User: A tyrosine on a helix of my target, a YcxB-like protein domain-containing protein from the Chryseobacterium group, lies against several residues of a 69-residue minibinder. What surrounds it?

Target: MEYYFLFLATIFCLYVIYRKATEKNLTMIKSKYLQDKNREIITKYFEKNNFERYRSASNILIYNEENDFSLNPNYQTSRIILLDKDFIYMAVIKENFRLNIPVLTKHIFLKRDLKKLLN

Starting binder: MSEEEIAKRFLKLAVKGVAQLMGVESEEAAELSDKYFEKLAKGGLSPEEVLEIGREYVEELEEIKKRNQ

The predicted pose of the binder on its target:
Amino acid sequence: MEYYFLFLATIFCLYVIYRKATEKNLTMIKSKYLQDKNREIITKYFEKNNFERYRSASNILIYNEENDFSLNPNYQTSRIILLDKDFIYMAVIKENFRLNIPVLTKHIFLKRDLKKLLN
Amino acid sequence: MSEEEIAKRFLKLAVKGVAQLMGVESEEAAELSDKYFEKLAKGGLSPEEVLEIGREYVEELEEIKKRNQ
């Protein structure tokens, strides 16, 4: 039961990101590398910056902020990366999938950092 | 590339990503992920319909995983 709920929640979360894509919640970055190298670089970036790995597979990385400044899981910020060849799709989400100034700032910084590493 | 095209590519990759997170990597799973991507990309879906489609997808993936064990 808990196992299935985890994957169902993941599908629903990713669907919501898809539906809200026109609200600047989703960015595509073209990399000079291919999928495996991109995954390695992004994983090292997240680990160097002390983000907590929540879920990962070959084409998907989901990292949460460490709970050092969040006492409530509903305030957790997630950084979601999907990989396809030399393309990177990224989203930063918090709680009810609402965009707000702090989330937009985190999105902009992640985009800047990843472009620096991958372009 | 349009925002709509980027979003569709994201959804397609996301559906495949769930299968990979479940540890299901096969040609059968790839065909299943394309089928469920098409179902989710239609539009006009209520939250309840999305959850039902997602449940069906996860259940079919689990069946594939069990057969391959």
């Amino acid at each position: 039961m808990e196992y299935y709920f985890l994957f169902l929640a993941t599908i629903f979360c990713l669907y919501v990101i898809y539906r809200k894509a026109t609200e600047k919640n989703l960015t595509m970055i073209k990399s000079k590398y291919l999928q495996d190298k991109n995954r390695e670089i992004i994983t090292k970036y997240f680990e160097k910056n002390n983000f907590e790995r929540y879920r990962s597979a070959s084409n998907i990385l989901i990292y949460n902020e460490e709970n050092d400044f969040s006492l409530n899981p509903n305030y957790q910020t997630s950084r979601i990366i999907l990989l396809d060849k030399d393309f990177i799709y990224m989203a930063v989400i918090k709680e009810n999938f609402r965009l707000n100034i702090p989330v937009l700032t985190k999105h902009i910084f992640l985009k800047r950092d990843l472009k620096k590493l991958l372009n | 590339m349009s925002e709509e095209e980027i979003a569709k590519r994201f959804l397609k990759l996301a559906v495949k990503g769930v299968a990979q997170l479940m540890g299901v990597e096969s040609e059968e799973a790839a065909e299943l992920s394309d089928k469920y991507f098409e179902k989710l990309a239609k539009g006009g879906l209520s939250p309840e319909e999305v959850l039902e489609i997602g449940r069906e997808y996860v259940e079919e993936l689990e069946e594939i995983k069990k057969r391959n064990q």

Reply: That is target Y18, which meets binder A7, F10 and L11. Its helix offers a largely hydrophobic face to all three binder helices, while the first of them also reaches neighbouring target strands and a polar loop at S58 and N59. All structures and binding effects here come from computation, not measurement.

User: With the starting binder as the reference, would it bind better or worse after A41→F?

Reply: Worse, by prediction. A41, in the binder's second helix, only grazes target Y18, and the phenylalanine candidate has no reliable placement on the target. The gap may be too narrow for a ring.

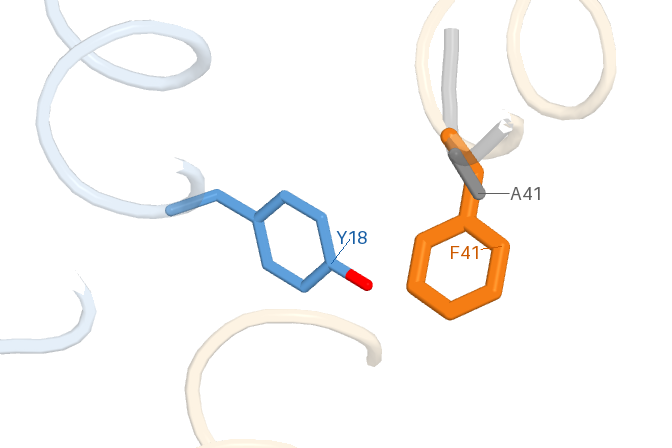
A41→F beside target Y18, with the old side chain gray, the new one orange and target residues blue. Each close-up shows one of several predicted models, with close polar atoms joined by dashes; the text counts only contacts that most of the models share.

User: Tell me if Q20→T + E59→K compromises binding.

Reply: Yes, predicted binding is compromised. Q20, in the binder's first helix, hydrogen-bonds to target S58 and the backbone of S58 and N59, while binder E59 has no lasting contact. The candidate's pose is uncertain. Threonine may be too short to reach that loop, though the charge reversal could also contribute.

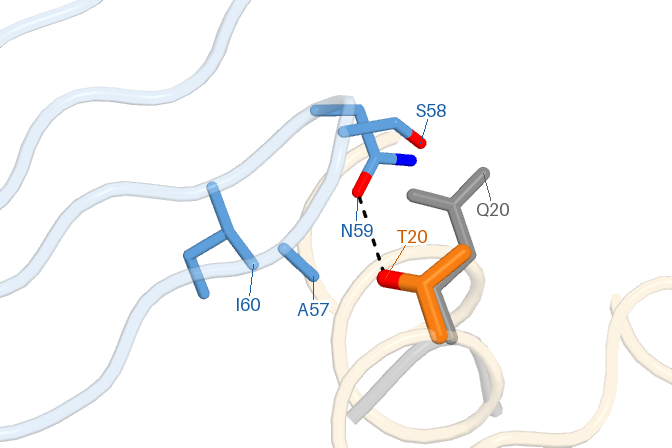
Q20→T with target A57, S58, N59 and I60.

User: How does L11→F + R55→A alter the interaction?

Reply: The modelled interaction is greatly diminished. Binder L11 rests on target Y18, and binder R55, in the third helix, brushes target L8. No dependable complex emerges afterwards. A rigid ring might crowd Y18, but the two effects cannot be separated.

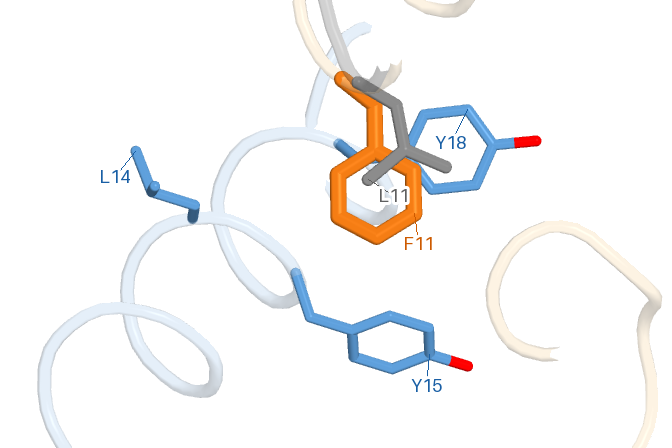
L11→F with target L14, Y15 and Y18.

User: I only have budget for candidates that improve binding. Does L11→V + L21→K qualify?

Reply: It doesn't; predicted binding falls sharply, with no trustworthy pose. Binder L21 nestles among target F7, R55, S56, A57 and I60. Lysine would bring a positive charge into that pocket, near an arginine, while valine shortens the side chain meeting target Y18. Either could be costly.

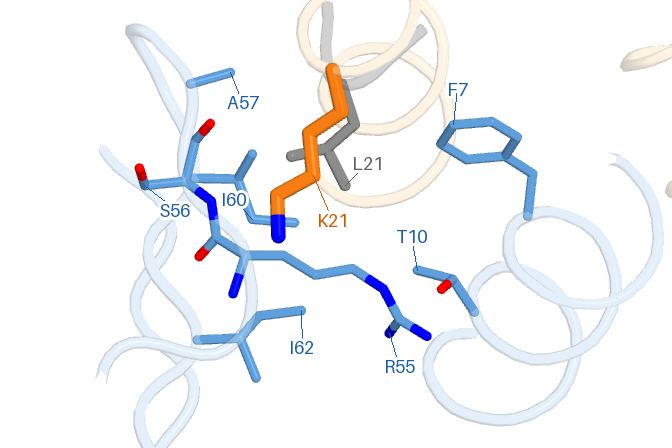
L21→K, laid onto the reference's pose, with target F7, R55, S56, A57 and I60.

User: Assume A41→T + L45→N were introduced. Is binding predicted to drop?

Reply: No, it is predicted to stay level, so the reference stands. Threonine grazes target Y18 as alanine does. Binder loop residue L45 lies against target Y15, whereas asparagine only skims Y15 and R19. New contacts may compensate: binder L11 reaches Y15, and binder E25 hydrogen-bonds to target S58.

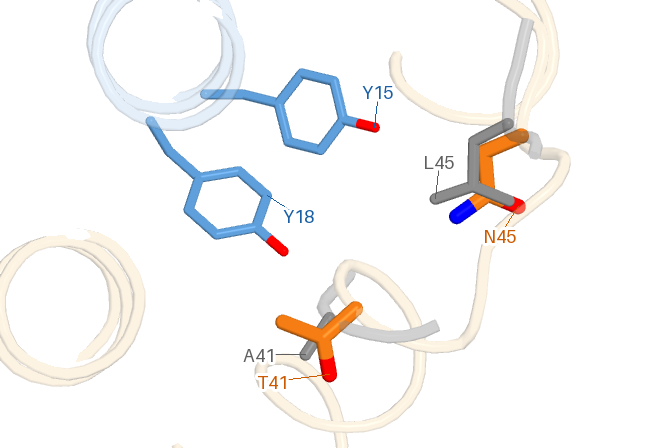
A41→T + L45→N with target Y15 and Y18.

User: Would binding be better or worse after V50→W + G54→I?

Reply: Much worse, the predictions suggest. In the binder's third helix, V50 sits against target F12 and Y15, and G54 lightly meets target L8 and I11. The candidate finds no convincing fit. Both substitutions add bulk where the helices approach, plausibly pushing them apart.

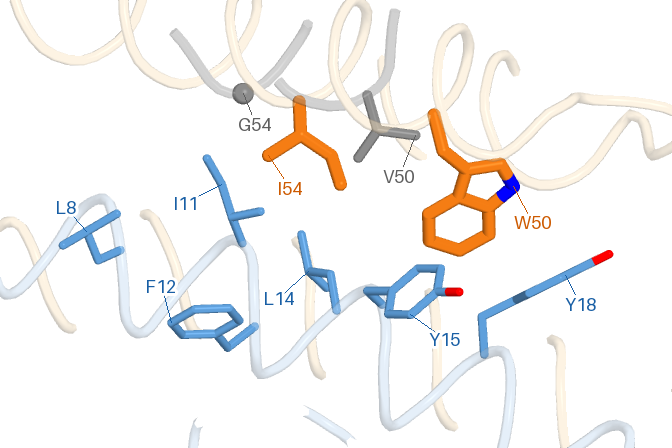
V50→W + G54→I with target L8, I11, F12 and Y15.

User: Does E25→Q compromise binding?

Reply: Yes, binding is expected to suffer. E25, in a binder loop, makes only glancing contact with target S58, yet glutamine leaves the pose unresolved. A carboxylate may be the better partner for serine's hydroxyl, but so faint a contact explains little.

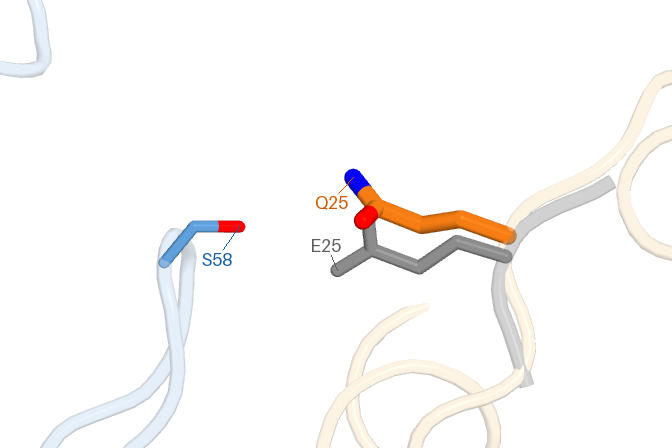
E25→Q beside target S58.

User: State how A14→G alters the interaction.

Reply: The computed interaction is enhanced, and this candidate becomes the reference. A14, in the binder's first helix, presses on target L14; glycine only brushes L14 and L82. Meanwhile binder L11 gains contact with target L14, and binder A41 forms a backbone hydrogen bond to target Y18. Glycine usually destabilizes helices, but losing the methyl may let this one settle closer.

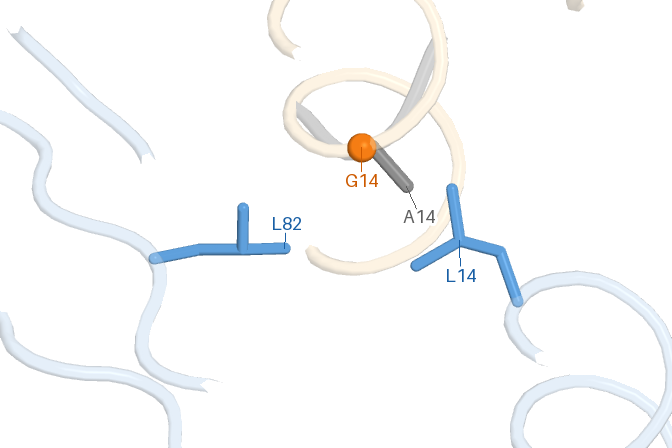
A14→G with target L14 and L82.

User: Does G14→A + Q20→E earn a place in my budget?

Reply: It doesn't; modelled binding goes far down, and the placement becomes unreliable. This restores the methyl facing target L14 and changes the amide that hydrogen-bonds to target S58 and N59. Glutamate has glutamine's reach but cannot donate a hydrogen bond when charged, which may add to the cost of undoing the glycine.

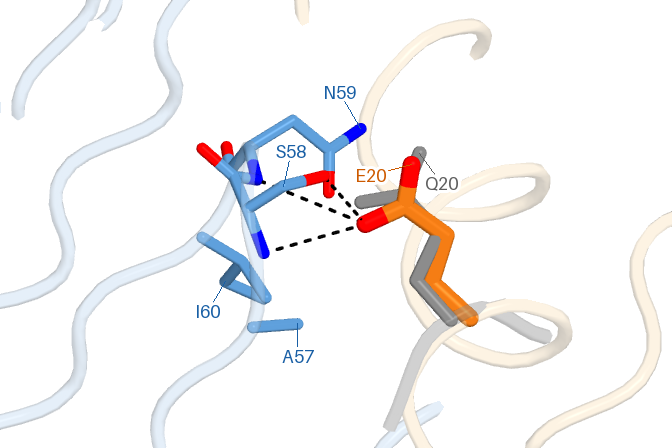
Q20→E with target A57, S58, N59 and I60.

User: Suppose F37→Y were introduced. Is binding predicted to drop?

Reply: No, it's predicted to rise, and the tyrosine is carried forward. Neither ring at this position in the binder's second helix keeps a contact with the target. Elsewhere, binder E3 settles against target T22 and binder F10 reaches target I80. The hydroxyl may act through the binder's own packing; the contacts show no direct cause.

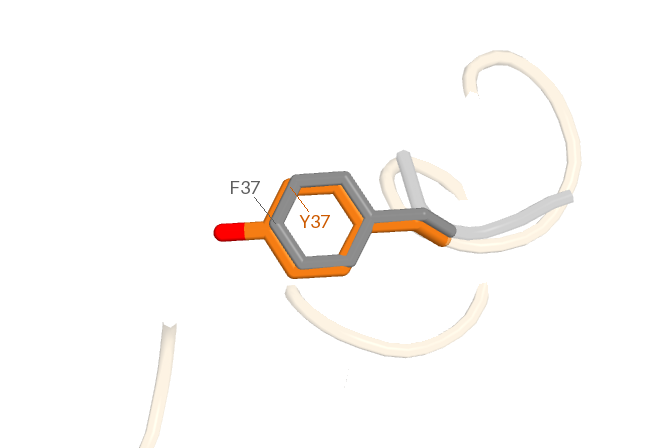
F37→Y, with no target residue near enough to draw.

User: Would binding be better or worse after S26→N + L51→M?

Reply: Better, as modelled, so both substitutions join the reference. Binder loop position 26 stays clear of the target. In the third helix, methionine covers target L8 and F12 as leucine does, perhaps adapting more easily with its flexible chain. Binder V18 gains target T10, and binder E25 forms a hydrogen bond to target S58 as binder Q20 loses one. Neither substitution can take sole credit.

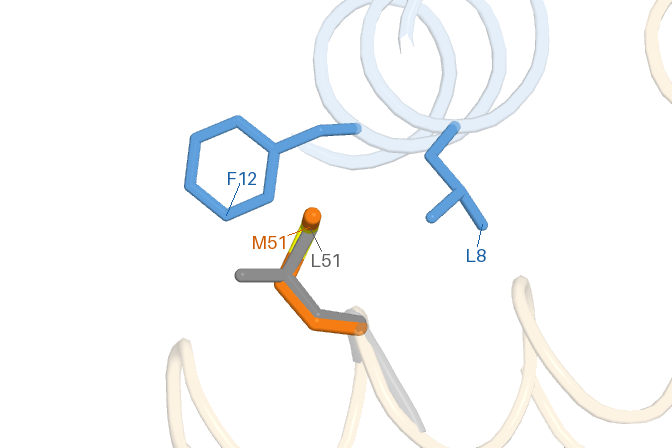
L51→M with target L8 and F12.

User: Tell me if L11→G + L21→V compromises binding.

Reply: Yes, severely, according to the predictions. Binder L11 now bridges target L14 and Y18, and binder L21 fills the pocket at target R55, S56, A57 and I60. No credible pose remains. Removing one side chain and shortening the other probably leaves hollows at both sites.

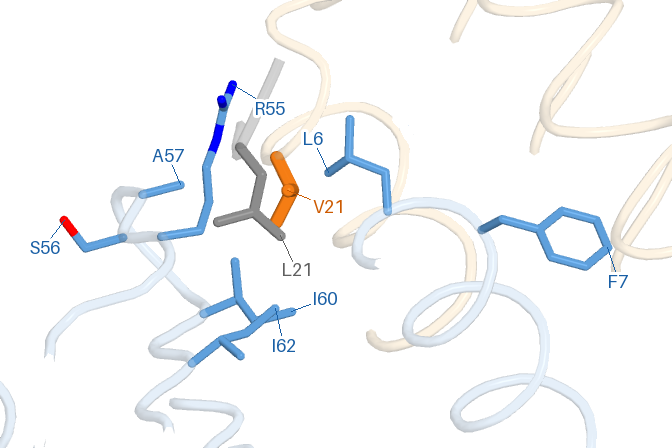
L21→V with target F7, R55, S56, A57 and I60.

User: What does E3→N do to the interaction?

Reply: It leaves the predicted interaction about the same, and the reference is unchanged. E3, near the binder's N-terminus, touches target T22 and hydrogen-bonds to the backbone of target E23, but sits near that residue's negative charge. Asparagine keeps T22 and loses both the bond and the repulsion, which may cancel out.

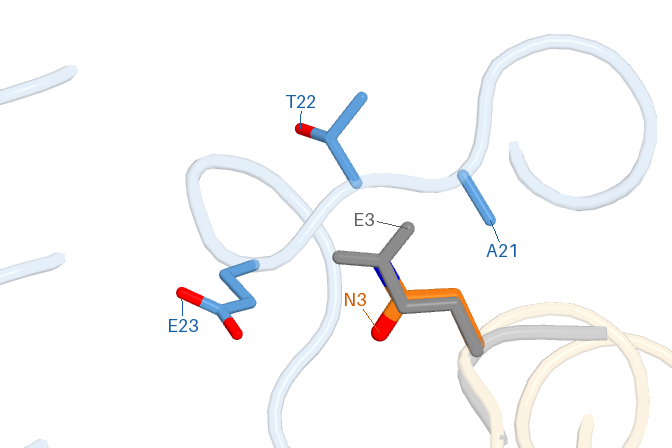
E3→N with target A21, T22 and E23.

User: On the same budget, does E3→F qualify?

Reply: It doesn't; computed binding drops steeply, with no well-defined pose. Phenylalanine also removes the charge near target E23, but puts a large nonpolar ring beside T22. Since asparagine is tolerated, size or lost polarity is the likelier cause.

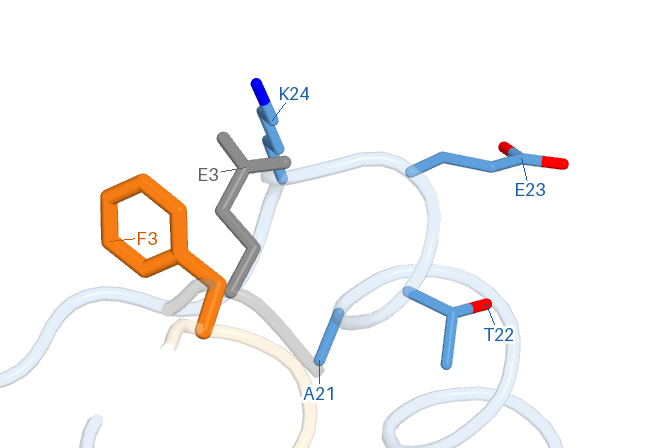
E3→F with target A21, T22, E23 and K24.

User: Assume G43→Y + V58→L were introduced. Is binding predicted to drop?

Reply: Yes, it's predicted to drop a long way. Binder G43 skims target Y15 and R19 from a loop, and binder V58 meets target Y4 from the third helix. The candidate's position is left in doubt. The loop may need glycine's flexibility, or leucine may crowd Y4.

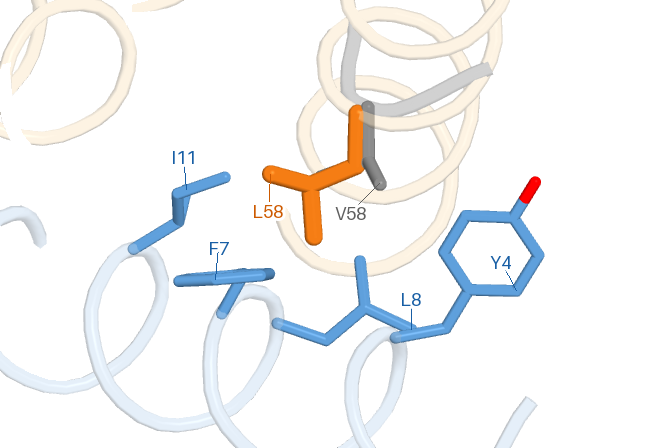
V58→L, laid onto the reference's pose, with target Y4, F7, L8 and I11.

User: Would binding be better or worse after L13→I + V50→M?

Reply: Far worse, in the model. Isoleucine keeps binder L13's contacts with target L82, D84 and Y89, while methionine at 50 keeps target Y15 but loses F12. Binder P47 also leaves F12, L45 loses its backbone hydrogen bond to Y15, and E3 leaves target T22. Binder F10 and V58 gain target Y89 and F7, respectively. The losses cluster near position 50, hinting at a displaced third helix, though isoleucine may share the blame.

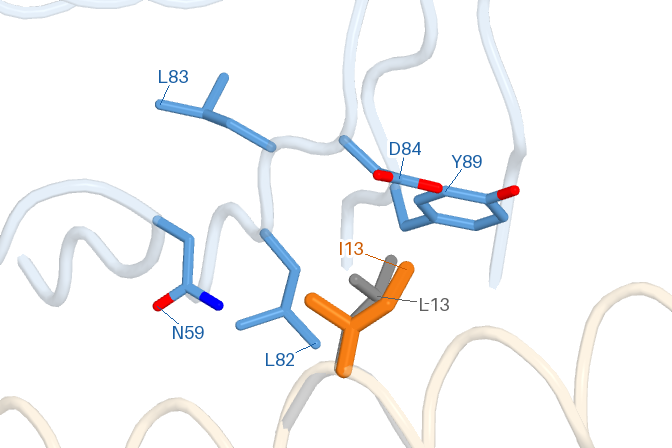
L13→I with target L82, D84 and Y89.

User: Does G17→V compromise binding?

Reply: Yes, predicted binding is heavily compromised. G17, in the binder's first helix, passes lightly over target N59 and I60, and valine makes firmer contact with both. Binder F10, however, trades target A91 for Y89, while binder L11 loses target L14 and binder E3 loses target T22. The branched side chain seems to act as a wedge.

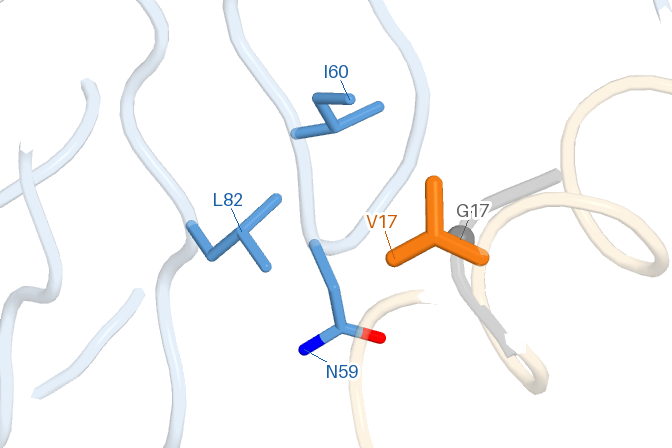
G17→V with target N59, I60 and L82.

User: And how does G17→A alter the interaction?

Reply: The modelled interaction is diminished, though less than with valine. Alanine rests on target I60, and binder F10 again trades A91 for Y89. Binder L13 loses target L82 and binder V18 loses target T10, despite a new hydrogen bond from binder E62 to target Y3. Even a methyl appears to shift the helix.

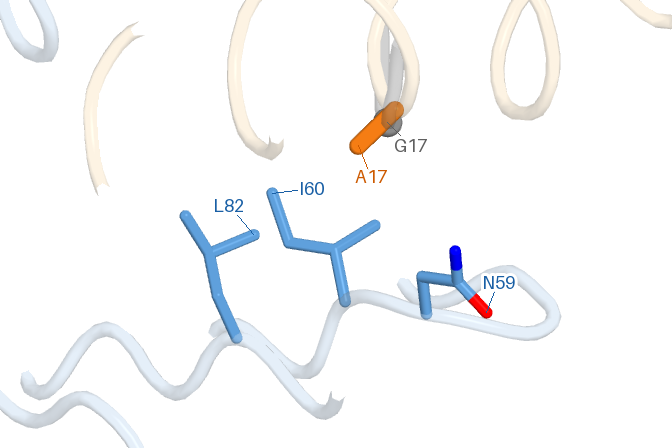
G17→A with target N59, I60 and L82.

User: Which design comes out best overall?

Reply: The one carrying A14→G + S26→N + F37→Y + L51→M. It is predicted to bind far better than the starting binder, with a confidently modelled interface.

Final binder: MSEEEIAKRFLKLGVKGVAQLMGVENEEAAELSDKYYEKLAKGGLSPEEVMEIGREYVEELEEIKKRNQ

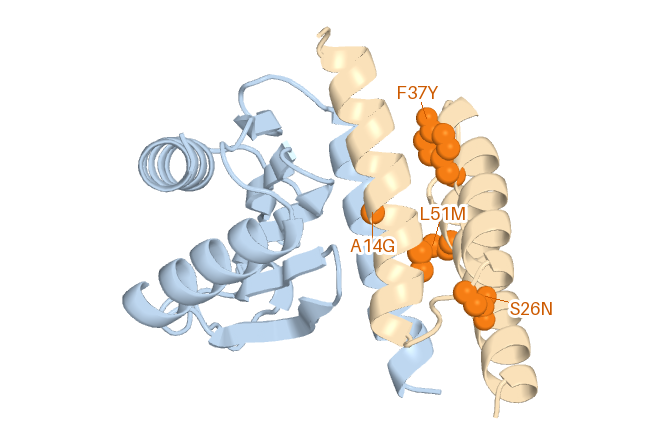
The whole final complex, with the target pale blue, the binder pale orange and side chains that differ from the start as orange spheres.

User: So what does this target want from a binder?

Reply: The predictions favor a close-lying first helix, with binder G14 opposite target L14 and binder G17 opposite target N59 and I60. Around these glycines, hydrophobic side chains carry the interface: binder F10 between the target's helix and strands, L11 on target L14 and Y18, L13 on target L82 and Y89, and L21 in the pocket by target I60. In the third helix, binder V50 and M51 cover target F12, and binder V58 meets target Y4.

At the edges, the predictions favor binder Q20 and E25 against the target's S58 loop, a polar residue at binder position 3, a small one at 41, and tyrosine at 37, away from the interface.

They disfavor any side chain tried at binder positions 14 and 17, rings at 3 and 41, and loss of the charge at 25. Shrinking the leucines at 11 and 21, replacing Q20 and enlarging the third helix's contact residues also look risky, though that evidence comes only from paired substitutions.